# A nanobody against the SurA N-terminal domain-containing protein of Staphylococcus aureus

The surface covered by this nanobody was a mostly helical face of the Staphylococcus aureus SurA N-terminal domain-containing protein, where hydrophobic side chains lay among charged and polar ones. Nothing was measured at the bench: the structures were computed, and each effect was judged from the predicted interface.

Target sequence: GAQGSRLPSPDELRRQVLDALIDEKVQLSYARNMGMNVGDAELDSAIENIAAQNQLSLAELRQRMAVDGLDYDRYRTSLREQILVQRLRE

Starting nanobody: QVQLVETGGGLVQPGGSLRLSCTASGFIFSRNDYTWYRQAPGKQRELVAVIDSDGSYTNYTDSVRGRFTISRDNTKNMVYLQMNSLKPEDTAVYYCNVQPWFSWGQGTQVTVSS

Structure prediction before any mutation:
Amino acid sequence: GAQGSRLPSPDELRRQVLDALIDEKVQLSYARNMGMNVGDAELDSAIENIAAQNQLSLAELRQRMAVDGLDYDRYRTSLREQILVQRLRE
Amino acid sequence: QVQLVETGGGLVQPGGSLRLSCTASGFIFSRNDYTWYRQAPGKQRELVAVIDSDGSYTNYTDSVRGRFTISRDNTKNMVYLQMNSLKPEDTAVYYCNVQPWFSWGQGTQVTVSS
Repeated sequence: GAQGSRLPSPDELRRQVLDALIDEKVQLSYARNMGMNVGDAELDSAIENIAAQNQLSLAELRQRMAVDGLDYDRYRTSLREQILVQRLRE
Repeated sequence: QVQLVETGGGLVQPGGSLRLSCTASGFIFSRNDYTWYRQAPGKQRELVAVIDSDGSYTNYTDSVRGRFTISRDNTKNMVYLQMNSLKPEDTAVYYCNVQPWFSWGQGTQVTVSS
């Protein structure tokens, strides 16, 4: 980076903008306006990792959610949004 | 990273009340769905109650409907389970769980006994 100036790096500037955006809806809108996306395959891999941390396969996690009456589509939407925000901050 | 702490458990007589609390820390994203689960000795963990991110949707397993109330205070990052008209069959370790990461607390013991 530039060593003779006090300007933040692109990554520092991005984080400063994100810290100023306290509303998660605004952060999500910002990510989408930047063209960021999480495809279904990537989302499935993330769900597999979460399931594995709970000693379950993806199919077993989905089945547990169905037994408990938890909406899998709502779960996927929530996870996609959180991955977007996490990626935006990186 | 994400830490959940349940409190408020204890010993109570049948017909009594307890209020459980779940404190979450380490989250940046505040719009999470929460569930309360319970596990009695020798039984599988079962869902008790669910609350969505802004508190507009709640649901309960049939055995607690009308007796338990789930609520949240997003300004304090806390989720609560008010348990009224407690019965011996409500005896269990109660866990809060946060979606979508399926993160668990260590649980709090509730014992309903005369």

Numbering runs sequentially along each chain, with no antibody scheme. At the outset, the nanobody's CDR1 lay against target Glu24, Gln82 and Val85 and made a salt bridge to Arg74. CDR3 covered target Ile50, Leu61, Met65, Tyr75, Ser78 and Leu79 and also reached Gln82, while the framework met Asn54, Asp68 and Leu70. Each mutant was built on the best design so far and compared with it.

## CDR3 and CDR1 along the helical face

Phe102Leu, in CDR3, was predicted to stabilize the complex and was carried forward. The phenylalanine had packed against target Ile50, Leu61, Met65 and Tyr75. Leucine gave up Met65 but kept the others, and the nanobody's Gln99 came to rest on Tyr75. A smaller, branched side chain may have let the loop settle more comfortably on this hydrophobic patch.

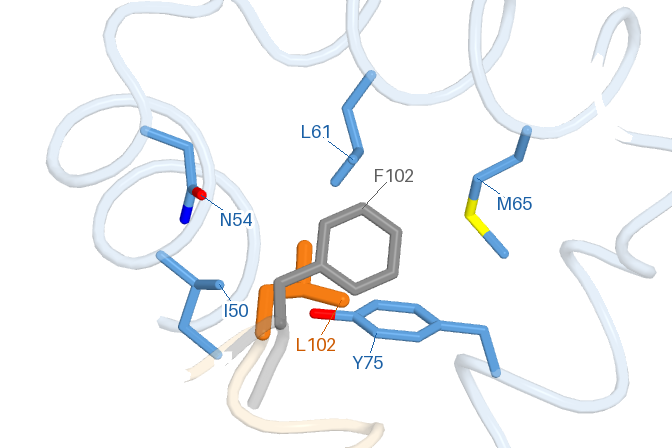
Phe102Leu beside target Ile50, Leu61, Met65 and Tyr75, with the old side chain gray, the new one orange and target residues blue. Only one of the repeated predictions is pictured each time, with dashes for its possible hydrogen bonds; the text counts only contacts that most of the models share.

Arg31Ser, in CDR1, gave a large predicted loss and was dropped. The arginine had sat near the like charge of target Lys25, whereas serine hydrogen-bonded to Glu24 and Gln82. That looked like favorable chemistry, and although Gln99 lost its packing on target Tyr75, the contacts did not readily explain so large a decline.

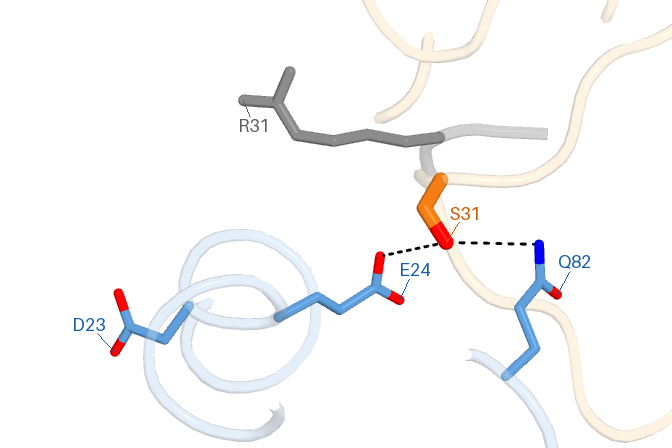
Arg31Ser with target Asp23, Glu24 and Gln82.

Arg31Ser + Trp101Gln outperformed the best design so far in silico, and both edits were kept. Ser31 again traded the proximity of target Lys25 for a hydrogen bond to Glu24. In CDR3, glutamine preserved the tryptophan's hydrogen bond to target Gln82 while shedding its packing on Ile50, Leu79 and Gln82. The effect of serine evidently depended on position 101, perhaps because both positions lay near Gln82, but Trp101Gln was never tested alone.

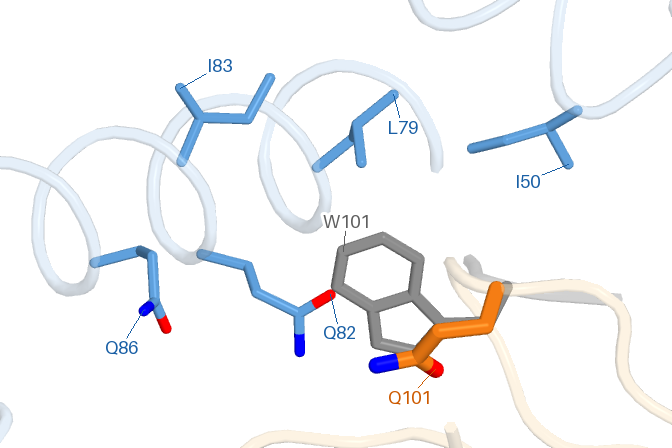
Trp101Gln with target Ile50, Leu79, Gln82 and Gln86.

The CDR1 mutant Phe29Ile was expected to be a much weaker binder. Phenylalanine had lain across target Glu24, Gln82 and Val85. With isoleucine the complex could not be modelled with confidence, so no new contacts could be trusted. The broad, flat ring probably supplied a fit that a shorter hydrophobic side chain could not.

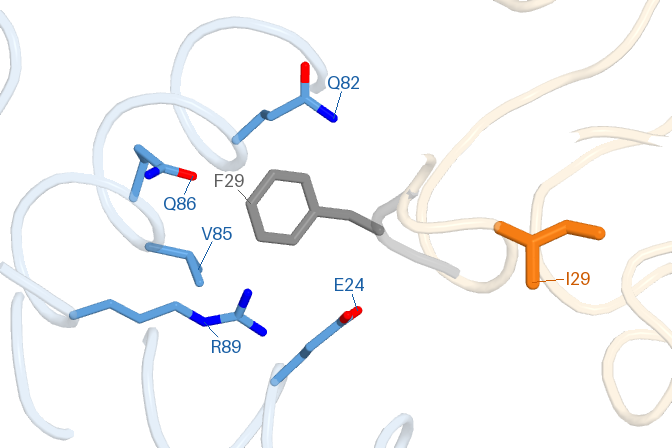
Phe29Ile, with the mutant laid onto the earlier pose, near target Glu24, Gln82 and Val85.

## CDR2 opposite Arg74

Asp52Tyr brought a predicted gain and became part of the design. Despite its complementary charge, the aspartate in CDR2 had only grazed target Arg74, while tyrosine packed against it. An aromatic ring can lie along an arginine's aliphatic stem or its flat, positive head, which plausibly counted for more than an acid that scarcely reached.

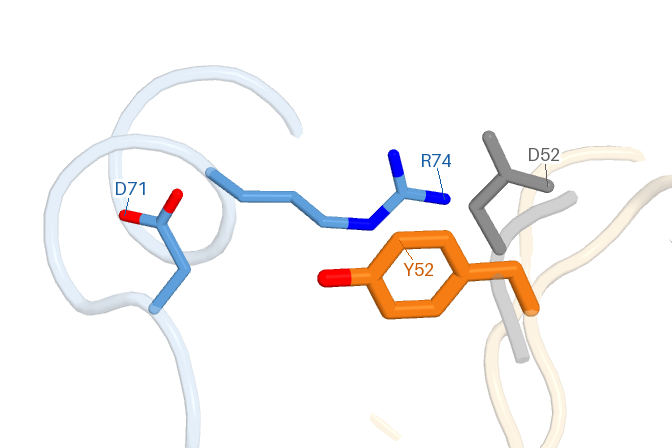
Asp52Tyr next to target Asp71 and Arg74.

Tyr52Thr was predicted to destabilize the complex, so tyrosine stayed. Threonine still packed on target Arg74, which suggested that contact alone was not enough and that the size or aromatic character of the side chain mattered.

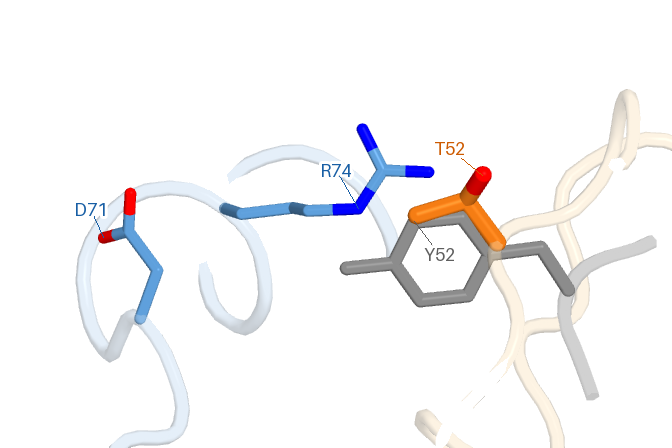
Tyr52Thr next to target Asp71 and Arg74.

## CDR1 and its margins

With Phe27Asp, the nanobody was expected to be a stronger binder, and the edit was retained. The phenylalanine had merely brushed target Gln86, and aspartate made no persistent contact with the target. The contacts left the gain unexplained, though a change in how CDR1 sat was one possibility.

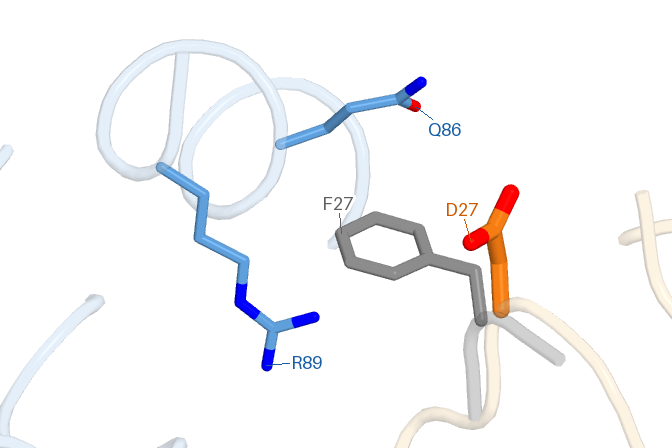
Phe27Asp near target Gln86 and Arg89.

Ser31Leu underperformed in silico and was set aside. Leucine packed on target Glu24 and Gln82, where serine had made hydrogen bonds. The loop also rearranged: the nanobody's Phe29 lost its hold on Glu24, Gln82 and Val85, while Ile28 moved onto Glu24 and Val85 and Asp33 packed on Arg74. In this background, the extra bulk seemed to cost both polar bonds and the seating of Phe29.

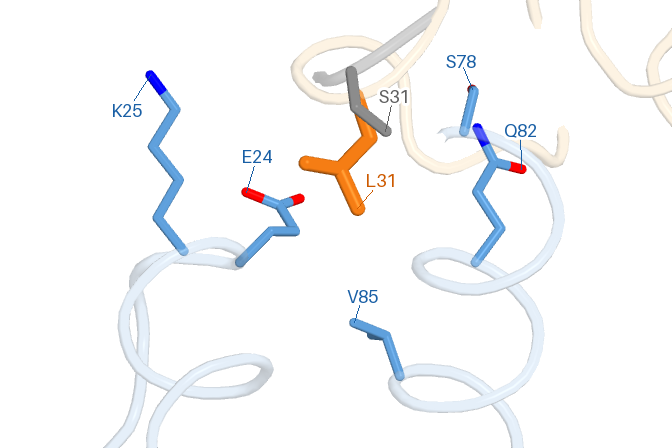
Ser31Leu among target Glu24, Lys25, Ser78, Gln82 and Val85.

Thr35Val left the prediction essentially unchanged and was not adopted. Threonine, at the end of CDR1, had been in marginal contact with target Leu70, and the similarly shaped valine found no stable partner. The nanobody's Gln99 also slipped off target Tyr75, with no evident penalty.

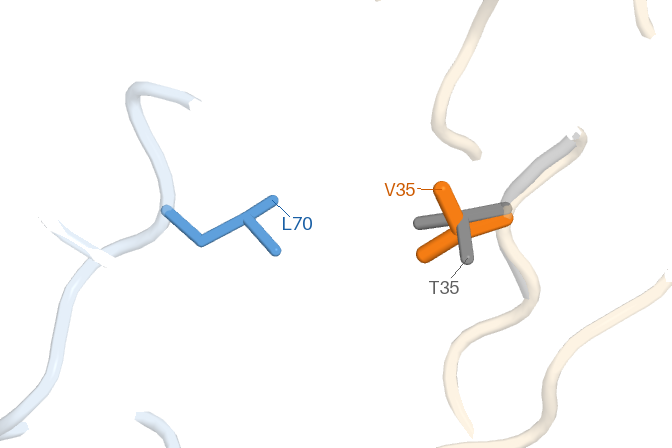
Thr35Val near target Leu70.

## The surface around Tyr75 and Gln82

For Gln99Tyr, in CDR3, the result was a predicted loss. Glutamine had packed only on target Tyr75, and tyrosine extended this to Met65 and Leu70. However, the nanobody's Leu102 exchanged its packing on Tyr75 for Asn54, and Ser31 lost its backbone hydrogen bond to Glu24. The added packing may have come at the expense of the fit elsewhere.

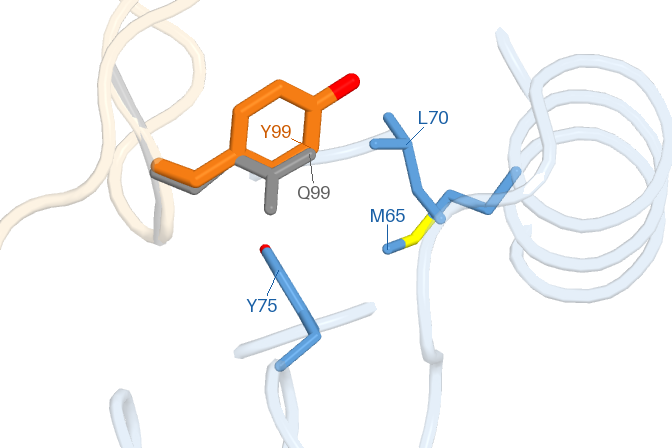
Gln99Tyr against target Met65, Leu70 and Tyr75.

Asn32Tyr was predicted to destabilize the complex severely. This CDR1 asparagine had hydrogen-bonded to target Gln82, which tyrosine hardly reached, and the neighboring Ser31 lost its own bond to Gln82. A compact amide apparently suited this polar cluster much better than a bulky ring.

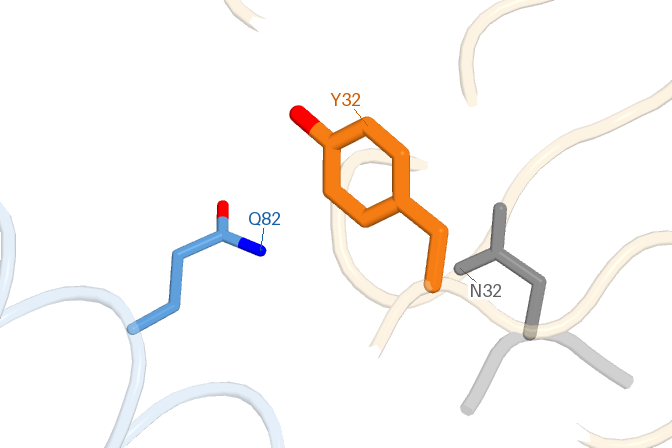
Asn32Tyr beside target Gln82.

Pro100Thr, in CDR3, underperformed by a wide margin in silico. Proline had packed on target Tyr75, Ser78, Leu79 and Gln82, with a backbone hydrogen bond to Tyr75. Threonine gained a hydrogen bond to Gln82 but lost both interactions with Tyr75. The disturbance spread through the nanobody: Gln101 lost its bond to Gln82, Leu102 its packing on Tyr75, and Tyr37 its packing on Asp68.

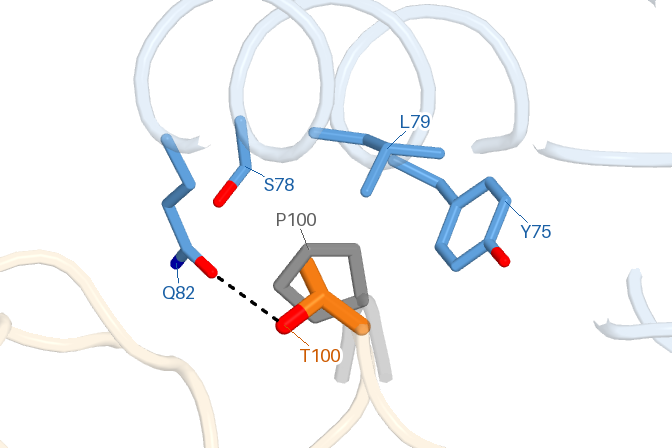
Pro100Thr with target Tyr75, Ser78, Leu79 and Gln82.

Pro100Leu also produced a large predicted loss. Leucine kept the backbone bond and the packing on target Tyr75, Ser78 and Leu79, but not on Gln82. In CDR1, Ser31 lost hydrogen bonds to Glu24 and Gln82, and Asn32 lost its bond to Gln82. New packing of the nanobody's Phe29 on Glu81 and Leu102 on Asn54 did not compensate. Holding Tyr75 with a hydrophobic side chain was thus not sufficient.

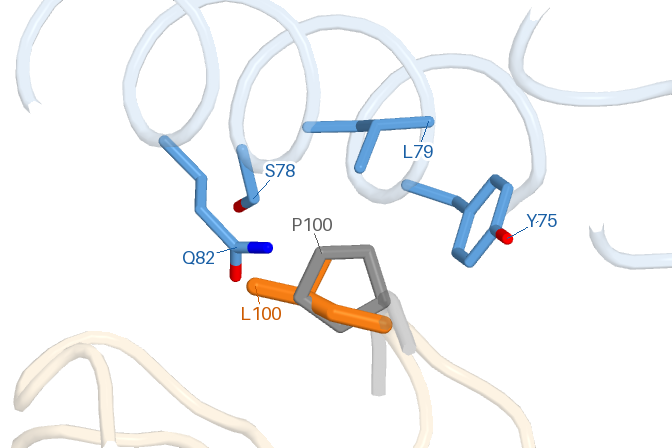
Pro100Leu with target Tyr75, Ser78, Leu79 and Gln82.

## The polar contacts of CDR1 and CDR2

Ser31Ala + Tyr52Lys was expected to be a far weaker binder. Alanine lost serine's hydrogen bonds to target Glu24 and Gln82 and only skimmed Ser78. Lysine still packed on target Arg74 but placed a positive charge beside it. The nanobody's Asn32 and Pro100 also lost their interactions with Gln82. Either the missing hydroxyl or charge repulsion could have contributed, and this mutant could not separate them.

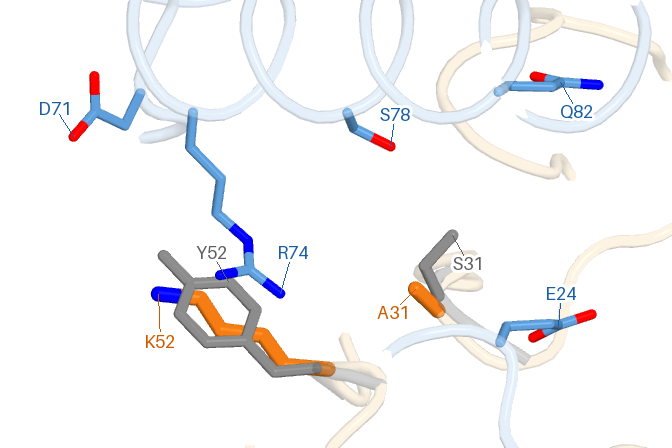
Ser31Ala + Tyr52Lys with target Glu24, Arg74, Ser78 and Gln82.

## CDR3 and the hydrophobic patch

A large predicted loss followed Leu102Gly. Leucine had packed on target Ile50, Leu61 and Tyr75, and by this stage its backbone hydrogen-bonded to Asn54. Glycine made no lasting contact, and the nanobody adopted a different pose. Although trimming phenylalanine to leucine had helped, removing the side chain probably took away an anchor and loosened the loop.

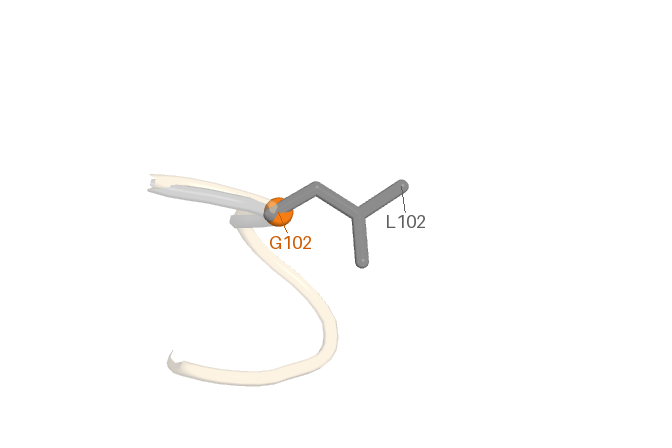
Leu102Gly, with the old binder laid onto the new pose and no target residue close enough to draw.

Pro100Val was predicted to destabilize the complex greatly. Valine retained the backbone bond to target Tyr75 and the packing on Ser78 and Leu79, but no longer packed on Tyr75 or Gln82. The nanobody's Gln99 came off Tyr75, Gln101 lost its bond to Gln82, and Tyr37 stopped packing on Asp68. Even a hydrophobic residue of about proline's size was no substitute, pointing to the ring's shape and its restraint on the backbone.

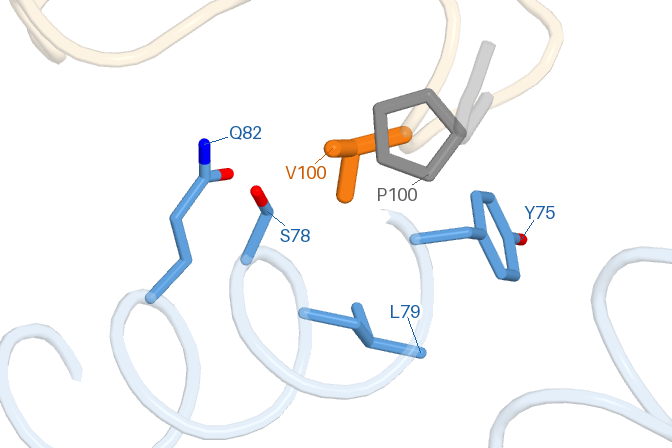
Pro100Val with target Tyr75, Ser78, Leu79 and Gln82.

Ile28Leu + Gln99Phe performed about as well in silico as the best design so far, and neither edit was kept. In CDR1, leucine stayed at the fringe of target Arg89, as isoleucine had. Phe99 added Met65 and Leu70 to glutamine's packing on target Tyr75, while Ser31 lost its backbone bond to Glu24. Tyrosine at 99 had done the same, and in neither mutant did broader packing bring a predicted gain.

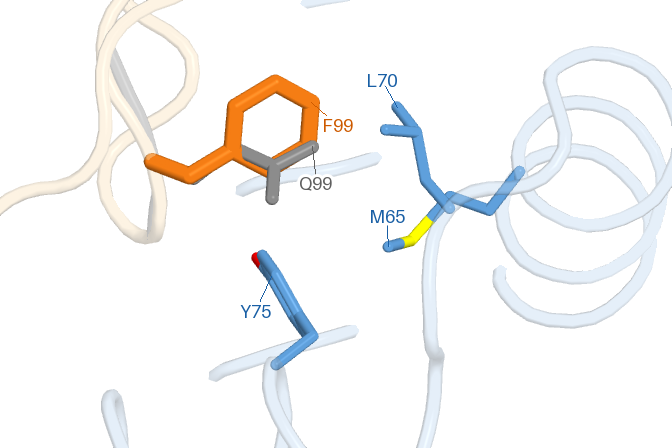
Gln99Phe against target Met65, Leu70 and Tyr75.

Pro100Glu gave a large predicted loss. Proline's contacts with target Tyr75, Ser78, Leu79 and Gln82 disappeared, and the nanobody took another pose, with the glutamate near the like charge of target Glu12. A flexible, charged side chain was probably a poor match for the snug, partly hydrophobic site that proline had filled.

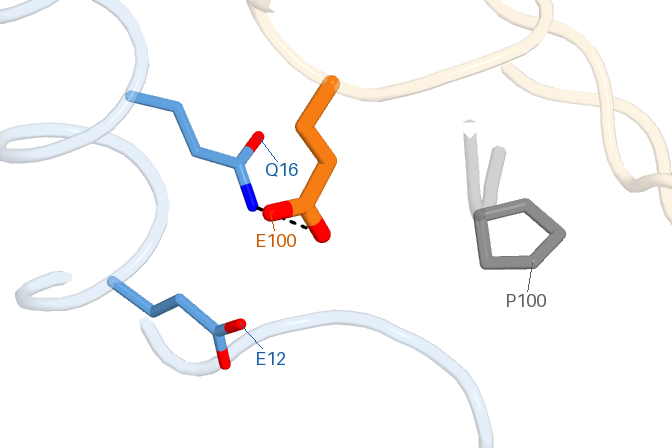
Pro100Glu, with the old binder laid onto the new pose, near target Glu12 and Gln16.

## The interface as a whole

The best design overall carried Phe27Asp + Arg31Ser + Asp52Tyr + Trp101Gln + Phe102Leu. It far outperformed the starting nanobody in silico, and its interface was predicted with confidence.

Final nanobody: QVQLVETGGGLVQPGGSLRLSCTASGDIFSSNDYTWYRQAPGKQRELVAVIYSDGSYTNYTDSVRGRFTISRDNTKNMVYLQMNSLKPEDTAVYYCNVQPQLSWGQGTQVTVSS

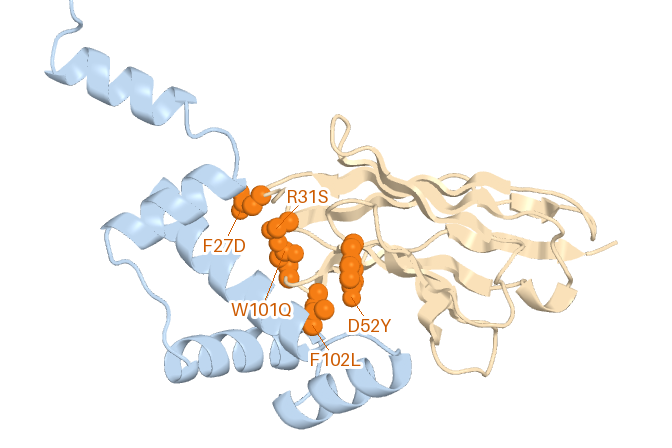
The final complex, with the target pale blue, the nanobody pale orange and the side chains that differ from the start as orange spheres.

In CDR3, the predictions favored proline at 100, against target Tyr75, Ser78, Leu79 and Gln82, and a medium-sized hydrophobic side chain, leucine, at 102, against Ile50, Leu61 and Tyr75. In CDR1 they favored an aromatic ring at 29 over target Val85, with small polar residues at 31 and 32 bonding to Glu24 and Gln82. Serine at 31 was favored only in the company of Gln101. Target Arg74 was best met by tyrosine at 52, and aspartate was preferred to phenylalanine at the peripheral position 27. The nanobody's Ser30, Asp33, Tyr37, Leu47, Val50 and Trp104 completed the interface, but their requirements went untested.

The predictions argued against replacing Pro100, shrinking Phe29, stripping the side chain from 102, or crowding the polar cluster with leucine at 31 or tyrosine at 32. More tentatively, they disfavored a positive charge opposite target Arg74. Extra aromatic packing at 99 offered no advantage over glutamine.